The target is a bacterial HTH cro/C1-type domain-containing protein, with this sequence: MNYGKAIKILRSAKNLEQQELAKKIGLDSSYISLIENGKRKPSPKTIEKISESLSIPKHLLLLLASDEKDLKNVPKNESATIGKQLLEILISSQNVGA

The starting nanobody, numbered sequentially along its chain, is: QVQLQESGGGLVQAGGSLRLSCAVSGSTFRIILMGWYRQAPGKQREFVASISDDGFTQYRDSVKGRFTISRDNAKNTVYLQMNSLKPEDTAVYYCNALEEDESDRDELYLYWGQGTQVTVSS

The predicted pose of the binder on its target:
Amino acid sequence: MNYGKAIKILRSAKNLEQQELAKKIGLDSSYISLIENGKRKPSPKTIEKISESLSIPKHLLLLLASDEKDLKNVPKNESATIGKQLLEILISSQNVGA
Amino acid sequence: QVQLQESGGGLVQAGGSLRLSCAVSGSTFRIILMGWYRQAPGKQREFVASISDDGFTQYRDSVKGRFTISRDNAKNTVYLQMNSLKPEDTAVYYCNALEEDESDRDELYLYWGQGTQVTVSS
Repeated sequence: MNYGKAIKILRSAKNLEQQELAKKIGLDSSYISLIENGKRKPSPKTIEKISESLSIPKHLLLLLASDEKDLKNVPKNESATIGKQLLEILISSQNVGA
Repeated sequence: QVQLQESGGGLVQAGGSLRLSCAVSGSTFRIILMGWYRQAPGKQREFVASISDDGFTQYRDSVKGRFTISRDNAKNTVYLQMNSLKPEDTAVYYCNALEEDESDRDELYLYWGQGTQVTVSS
């Protein structure tokens, strides 16, 4: 699971600075940076707070954080493709409907 | 219960140096992250530097190479060495600490100091 990459992608898609996301969840920007740099694994509760703050369903955040071994029932190259396609859909919906 | 005590602020000429200190007392759990933030009048509080319990450091781009954060785990104290100070560094500097509850890993507690004034004259 690469939570840091997923959180950075989703935060950036919302045009949020790390400080803005941190404020929404009652933490500081340096902690968000630790997560995004892979220096700290977020707890399930922190993942929930982040997904709520970003208005993104938790399961989509987890899917985007997944790597090939986390998606054992999907062909090896399709995991990255699915994650990218979901990100593109998410970005498009925020630009049009958000 | 947890208290942060900042010290080391003051008035300094541009190009000068200051060293800030922040001591943490009353902590029951692990302090996983300590850092420094600053706030100039009329501006939002901004990140300056942080250091994790395993020594990973992070810096605001505008202070890289001028400021150095360090930590003394035996004293539960964080330091910020500020060199080559500029007038734009003038602010109230706040230290913070993030405590992780070992009995409930889902709980993080963020604490802030009172702040110490740093003034850099041109």

Every structure and outcome here is computed rather than measured, with effects judged by comparing predicted interfaces.

The binder is first altered by Gln58Ser in CDR2, which loosens its predicted grip. Glutamine rests against the target's Ser33 and hydrogen bonds to both that residue and the backbone of Ser30. Serine, probably too short, only grazes Ser33. New contacts from the binder's Ser52 and Phe56 do not compensate.

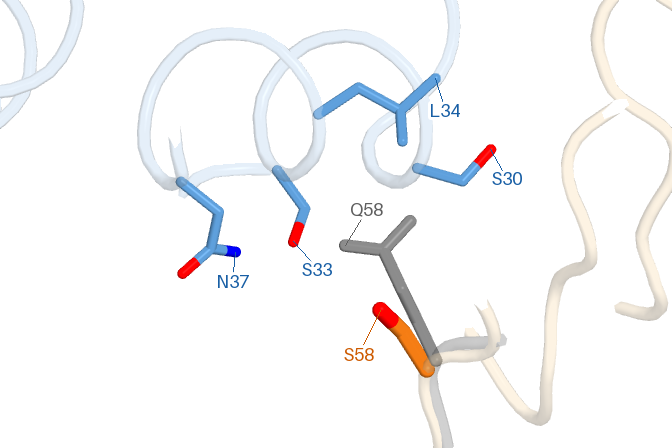
Gln58Ser near the target's Ser30 and Ser33, with the old side chain gray, the new one orange and target residues blue. These views use one predicted model apiece and draw its polar contacts as dashes; the text follows the consensus of the predictions, so the two can differ.

The Gln58Asn candidate is predicted to bind less well than the parent sequence, which is still the starting design. Asparagine keeps the amide but is one carbon shorter, and it also loses the hydrogen bonds, barely reaching the target's Ser33. Length seems to matter as well as polarity.

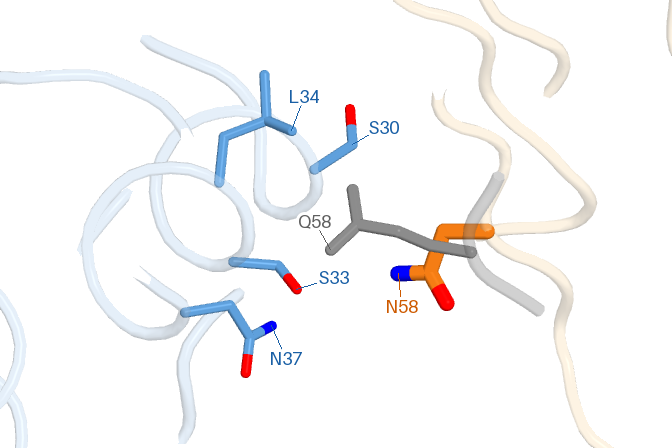
Gln58Asn beside the target's Ser30, Ser33, Leu34 and Asn37.

For Asp54Glu with Phe56Tyr, both in CDR2, the verdict is improved predicted binding. Neither acid at 54 makes a lasting contact, and tyrosine lies against the target's Leu34 and Lys39 just as phenylalanine does. The contacts leave the gain unexplained. Both substitutions enter the parent sequence.

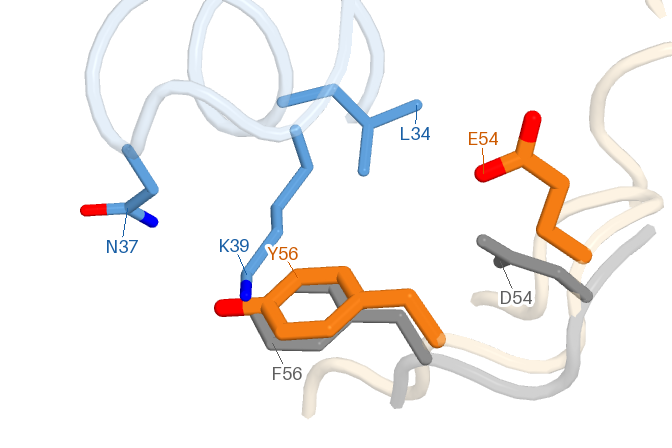
Phe56Tyr and Asp54Glu with the target's Leu34, Asn37 and Lys39.

Combining Leu33Pro in CDR1 with Leu108Ile in CDR3 greatly loosens the modelled grip, leaving no reliable bound arrangement. In the parent, Leu33 nestles against the target's Ser30, Tyr31 and Leu34, while Leu108 covers Leu27 and Tyr31. Proline may distort the backbone, or isoleucine may fit poorly, but the pair cannot tell us which.

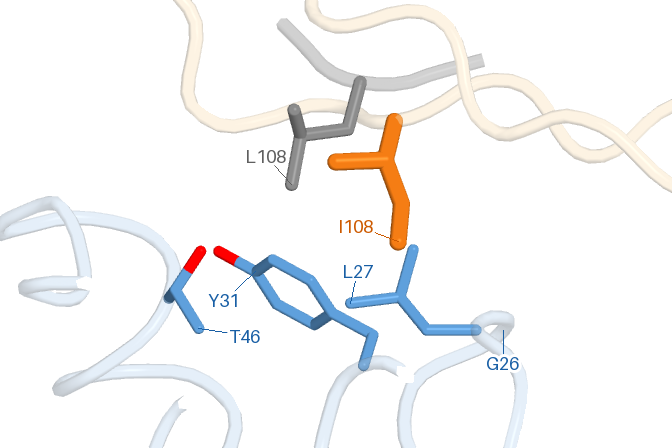
Leu108Ile overlaid on the parent's pose, near the target's Leu27 and Tyr31.

The candidate carrying Glu100Gln and Leu110Lys, both in CDR3, is predicted to bind far worse than the parent. Neutral glutamine gives up the salt bridge to the target's Arg40. Lysine gains one with the target's Asp28 but loses leucine's contact with Leu27. The binder's framework Tyr37 also sheds its hydrogen bonds to Asp28 and the backbone of Ser29 and Ser30. The new charge pair appears to be poor compensation, though neither substitution can be blamed alone.

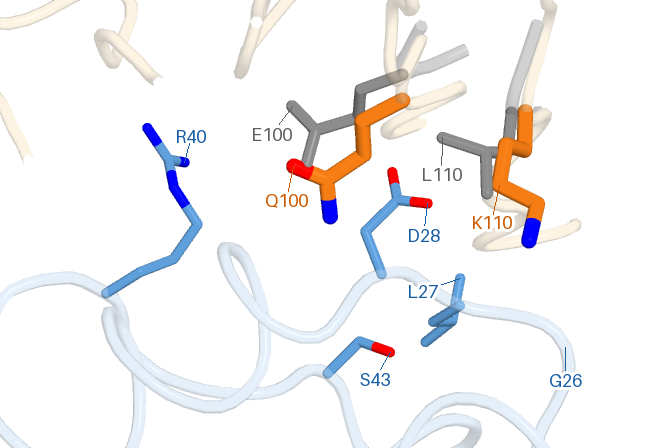
Leu110Lys and Glu100Gln with the target's Leu27, Asp28, Arg40 and Ser43.

Leu98Ile in CDR3 earns a verdict of improved predicted binding. Leucine touches the target's Tyr31, whereas isoleucine reaches Leu27 too, so its branching seems to suit this hydrophobic patch. Elsewhere, the binder's Glu107 gains a salt bridge to the target's Lys49, and Tyr37 drops a hydrogen bond to Ser30. Ile98 is carried forward.

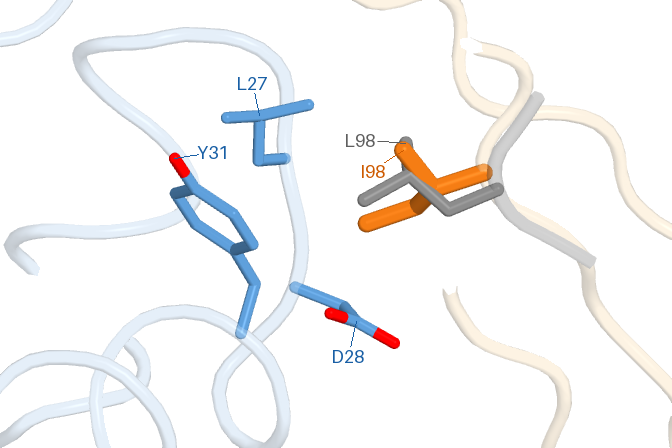
Leu98Ile against the target's Leu27, Asp28 and Tyr31.

Pairing Leu33Tyr in CDR1 with Glu107Asp in CDR3 sharply weakens the predicted hold, and no convincing complex emerges. Tyrosine may be too bulky for leucine's place against the target's Ser30, Tyr31 and Leu34. Aspartate may be too short to preserve glutamate's salt bridges to the target's Lys45 and Lys49. Either or both could be responsible.

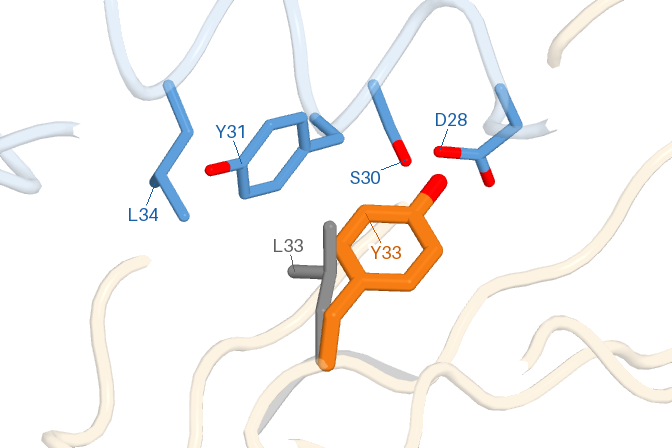
Leu33Tyr superimposed on the parent's pose, beside the target's Ser30, Tyr31 and Leu34.

The Tyr56Asn candidate is expected to be a much poorer binder than the parent, and it cannot be placed on the target with confidence. A small polar amide is probably no replacement for the broad CDR2 ring that covers the target's Leu34 and Lys39.

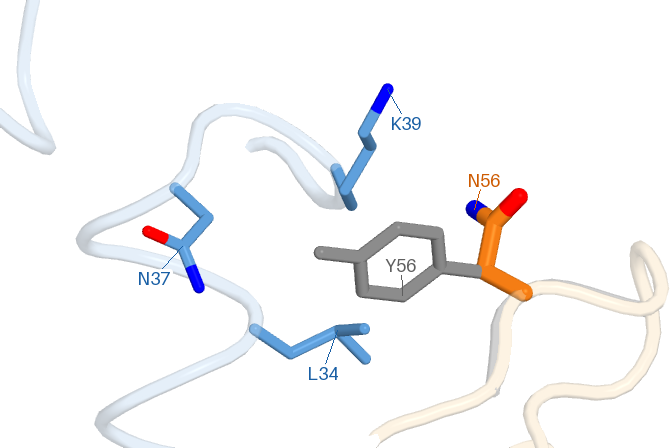
Tyr56Asn laid over the parent's pose, near the target's Leu34, Asn37 and Lys39.

For Ile32Gln in CDR1, the prediction is severely impaired binding, with no dependable pose. Isoleucine leans on the target's Arg40. Although arginine is charged at its tip, its stalk is hydrocarbon, which may explain why a nonpolar neighbour does better than glutamine.

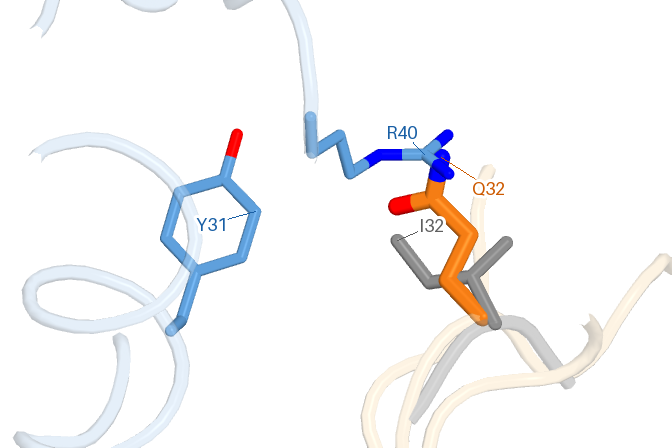
Ile32Gln placed on the parent's pose, with the target's Tyr31 and Arg40.

Altering CDR2 by Tyr56Val loosens the predicted grip. Valine still touches the target's Leu34 and Lys39, but presumably covers them less fully than a ring does. Unlike asparagine, it retains a bound pose, which suggests that both nonpolar character and size count here.

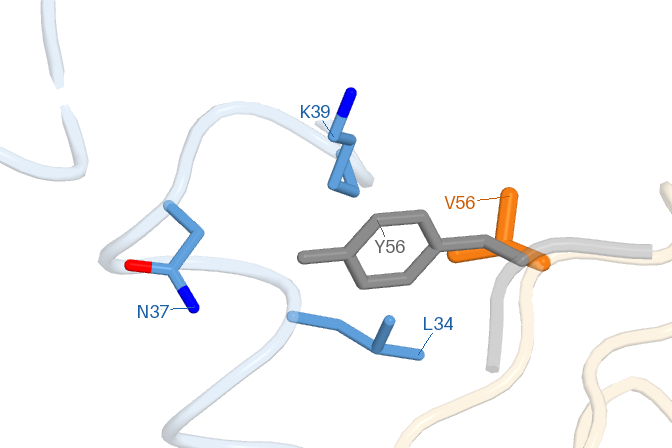
Tyr56Val next to the target's Leu34, Asn37 and Lys39.

The Arg105Gln candidate, changed in CDR3, is predicted to bind better than the parent. Arginine has no persistent contact, and glutamine only brushes the target's Ser43 and Lys45. The benefit may come from removing a positive charge near that lysine. Gln105 joins the parent sequence.

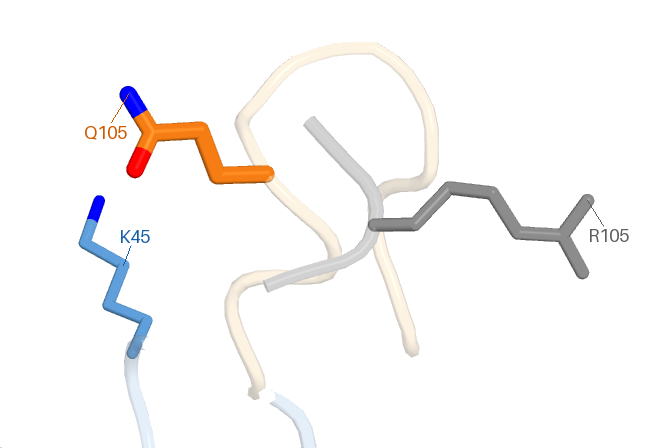
Arg105Gln near the target's Lys45, with the previous binder overlaid on the new pose.

With Glu107Lys in CDR3, the verdict is impaired predicted binding. Glutamate lies along the target's Lys45 and forms salt bridges with it and Lys49. Lysine makes no stable contact, plausibly because like charges repel. The binder's Asp104, which pairs with Lys45 in the current parent, loses its salt bridge too.

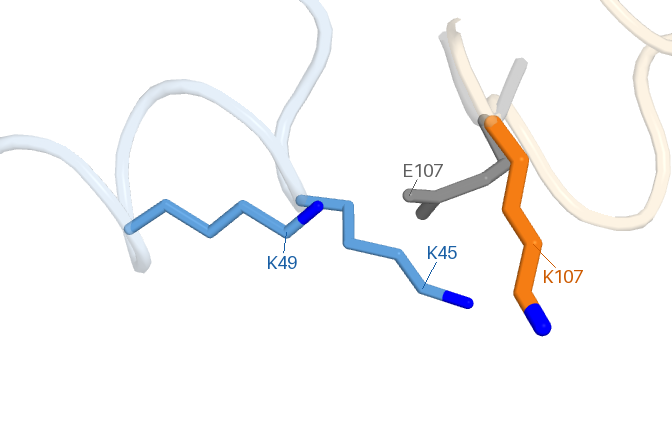
Glu107Lys with the target's Lys45 and Lys49.

Glu107Val loosens the modelled grip on the target. Valine also fails to engage the target's Lys45 and Lys49, and the binder's Asp104 again loses its bridge, although Asp106 settles against Lys45. Since a neutral side chain suffers too, losing the acid seems costly even without repulsion.

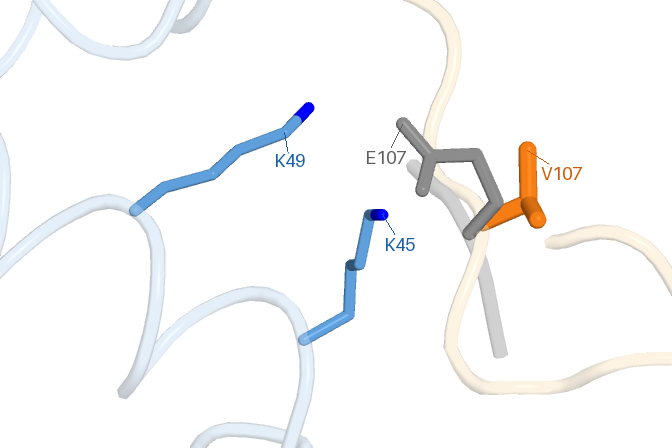
Glu107Val beside the target's Lys45 and Lys49.

The candidate with Asn96Gln and Asp104Glu, both in CDR3, is predicted to bind far less well than the parent and yields no trustworthy pose. Each substitution adds one carbon to a working side chain: Asn96 hydrogen bonds to the target's Asp28, and Asp104 pairs with Lys45. The extra length may misalign either partnership, but the effects cannot be separated.

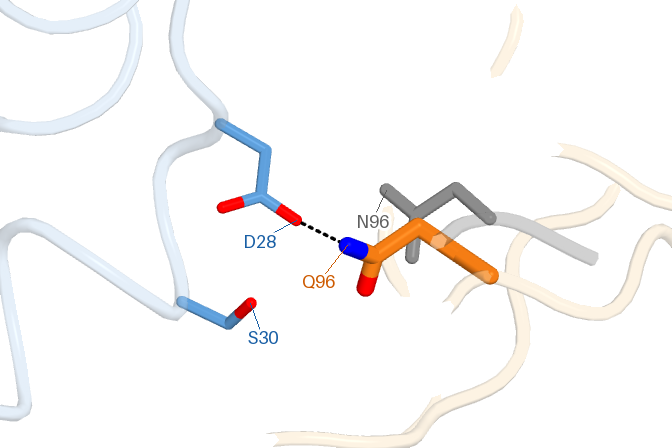
Asn96Gln near the target's Asp28 and Ser30.

For Glu54Tyr in CDR2, the prediction is roughly equivalent binding. Glutamate only skims the target's Lys39, while tyrosine hydrogen bonds to its backbone. The added bond brings no clear advantage, and the parent keeps Glu54.

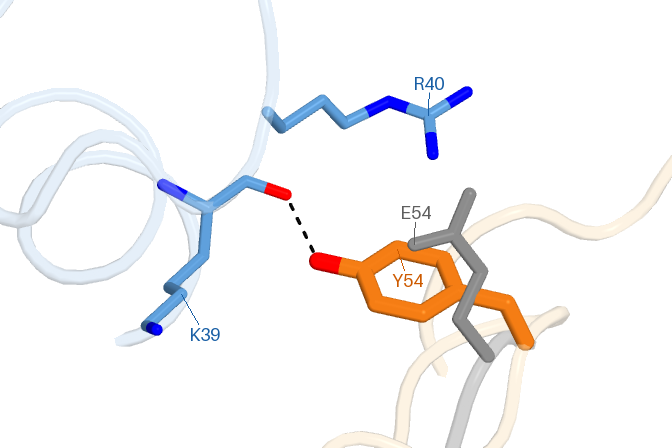
Glu54Tyr alongside the target's Lys39 and Arg40.

Reverting CDR2 by Tyr56Phe leaves the predicted grip about as it was. Both rings cover the target's Leu34 and Lys39, so the hydroxyl looks dispensable. This hints that Asp54Glu mattered more in the earlier pair, though the parent has changed since. The binder's Asp104 loses its bridge to Lys45 at no evident cost. Tyr56 stays.

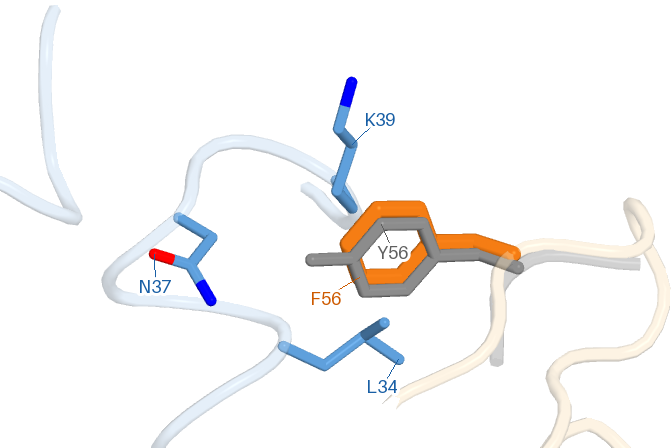
Tyr56Phe against the target's Leu34, Asn37 and Lys39.

The Ser52Ile candidate, changed in CDR2, is predicted to be a weaker binder than the parent. Both side chains touch the target's Leu34. The binder's Glu54 gains a salt bridge to Arg40, while its Leu110 loses contact with Asp28. The extra bulk may shift how the nanobody sits, though the contacts do not settle the cause.

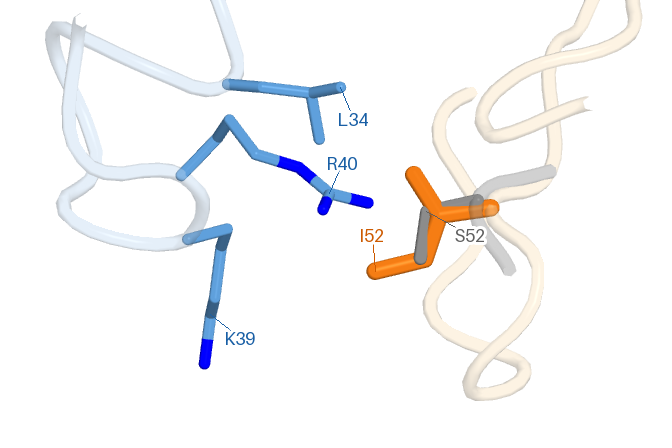
Ser52Ile with the target's Leu34, Lys39 and Arg40.

Ile32Gln returns, now in a parent carrying Gln105, and the verdict is severely impaired predicted binding. Once more, replacing the isoleucine that rests on the target's Arg40 leaves no credible complex. The gain in CDR3 does not rescue this CDR1 substitution.

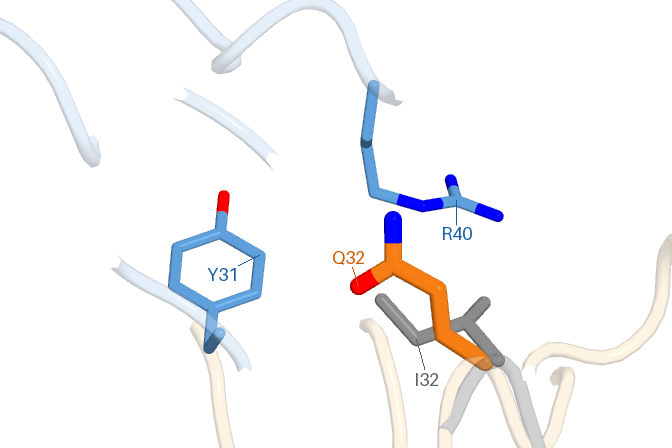
Ile32Gln overlaid on the current parent's pose, near the target's Tyr31 and Arg40.

The best design carries Asp54Glu, Phe56Tyr, Leu98Ile and Arg105Gln. It has a confidently modelled interface and is predicted to bind far better than the starting nanobody: QVQLQESGGGLVQAGGSLRLSCAVSGSTFRIILMGWYRQAPGKQREFVASISDEGYTQYRDSVKGRFTISRDNAKNTVYLQMNSLKPEDTAVYYCNAIEEDESDQDELYLYWGQGTQVTVSS

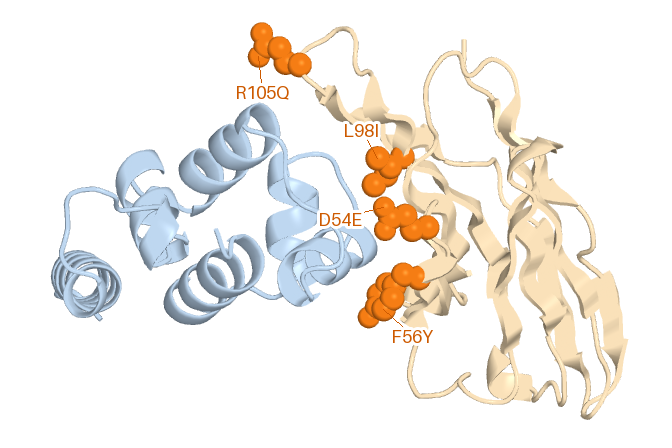
The final complex, with the target pale blue, the binder pale orange and side chains that differ from the start as orange spheres.

The predictions favor hydrophobic cover for the target's Leu27, Tyr31 and Leu34, supplied by the binder's Leu33, Ile98, Leu108 and Leu110. They also favor an aromatic ring at binder position 56, either phenylalanine or tyrosine, and isoleucine at 32 against the target's Arg40.

Along the target's Asp28 to Ser33, the models favor well-placed hydrogen bonds from the binder's Tyr37, Asn96 and Gln58, with glutamine's full reach needed at 58. The target's basic residues are met by binder acids: Asp53 and Glu100 at Arg40, Asp104 at Lys45, and Glu107 at both Lys45 and Lys49. Of these, Glu107 has the most direct support, and neutral glutamine is preferred to arginine at nearby 105.

The predictions argue against shortening the binder's Gln58, shrinking its ring at 56, putting glutamine at 32 or isoleucine at 52, and giving up the acid at 107. Changes at 33, 96, 100, 104, 108 and 110 also call for caution, although they were tried only in pairs. A new hydrogen bond or salt bridge does not by itself improve predicted binding, especially when it comes at the expense of existing contacts.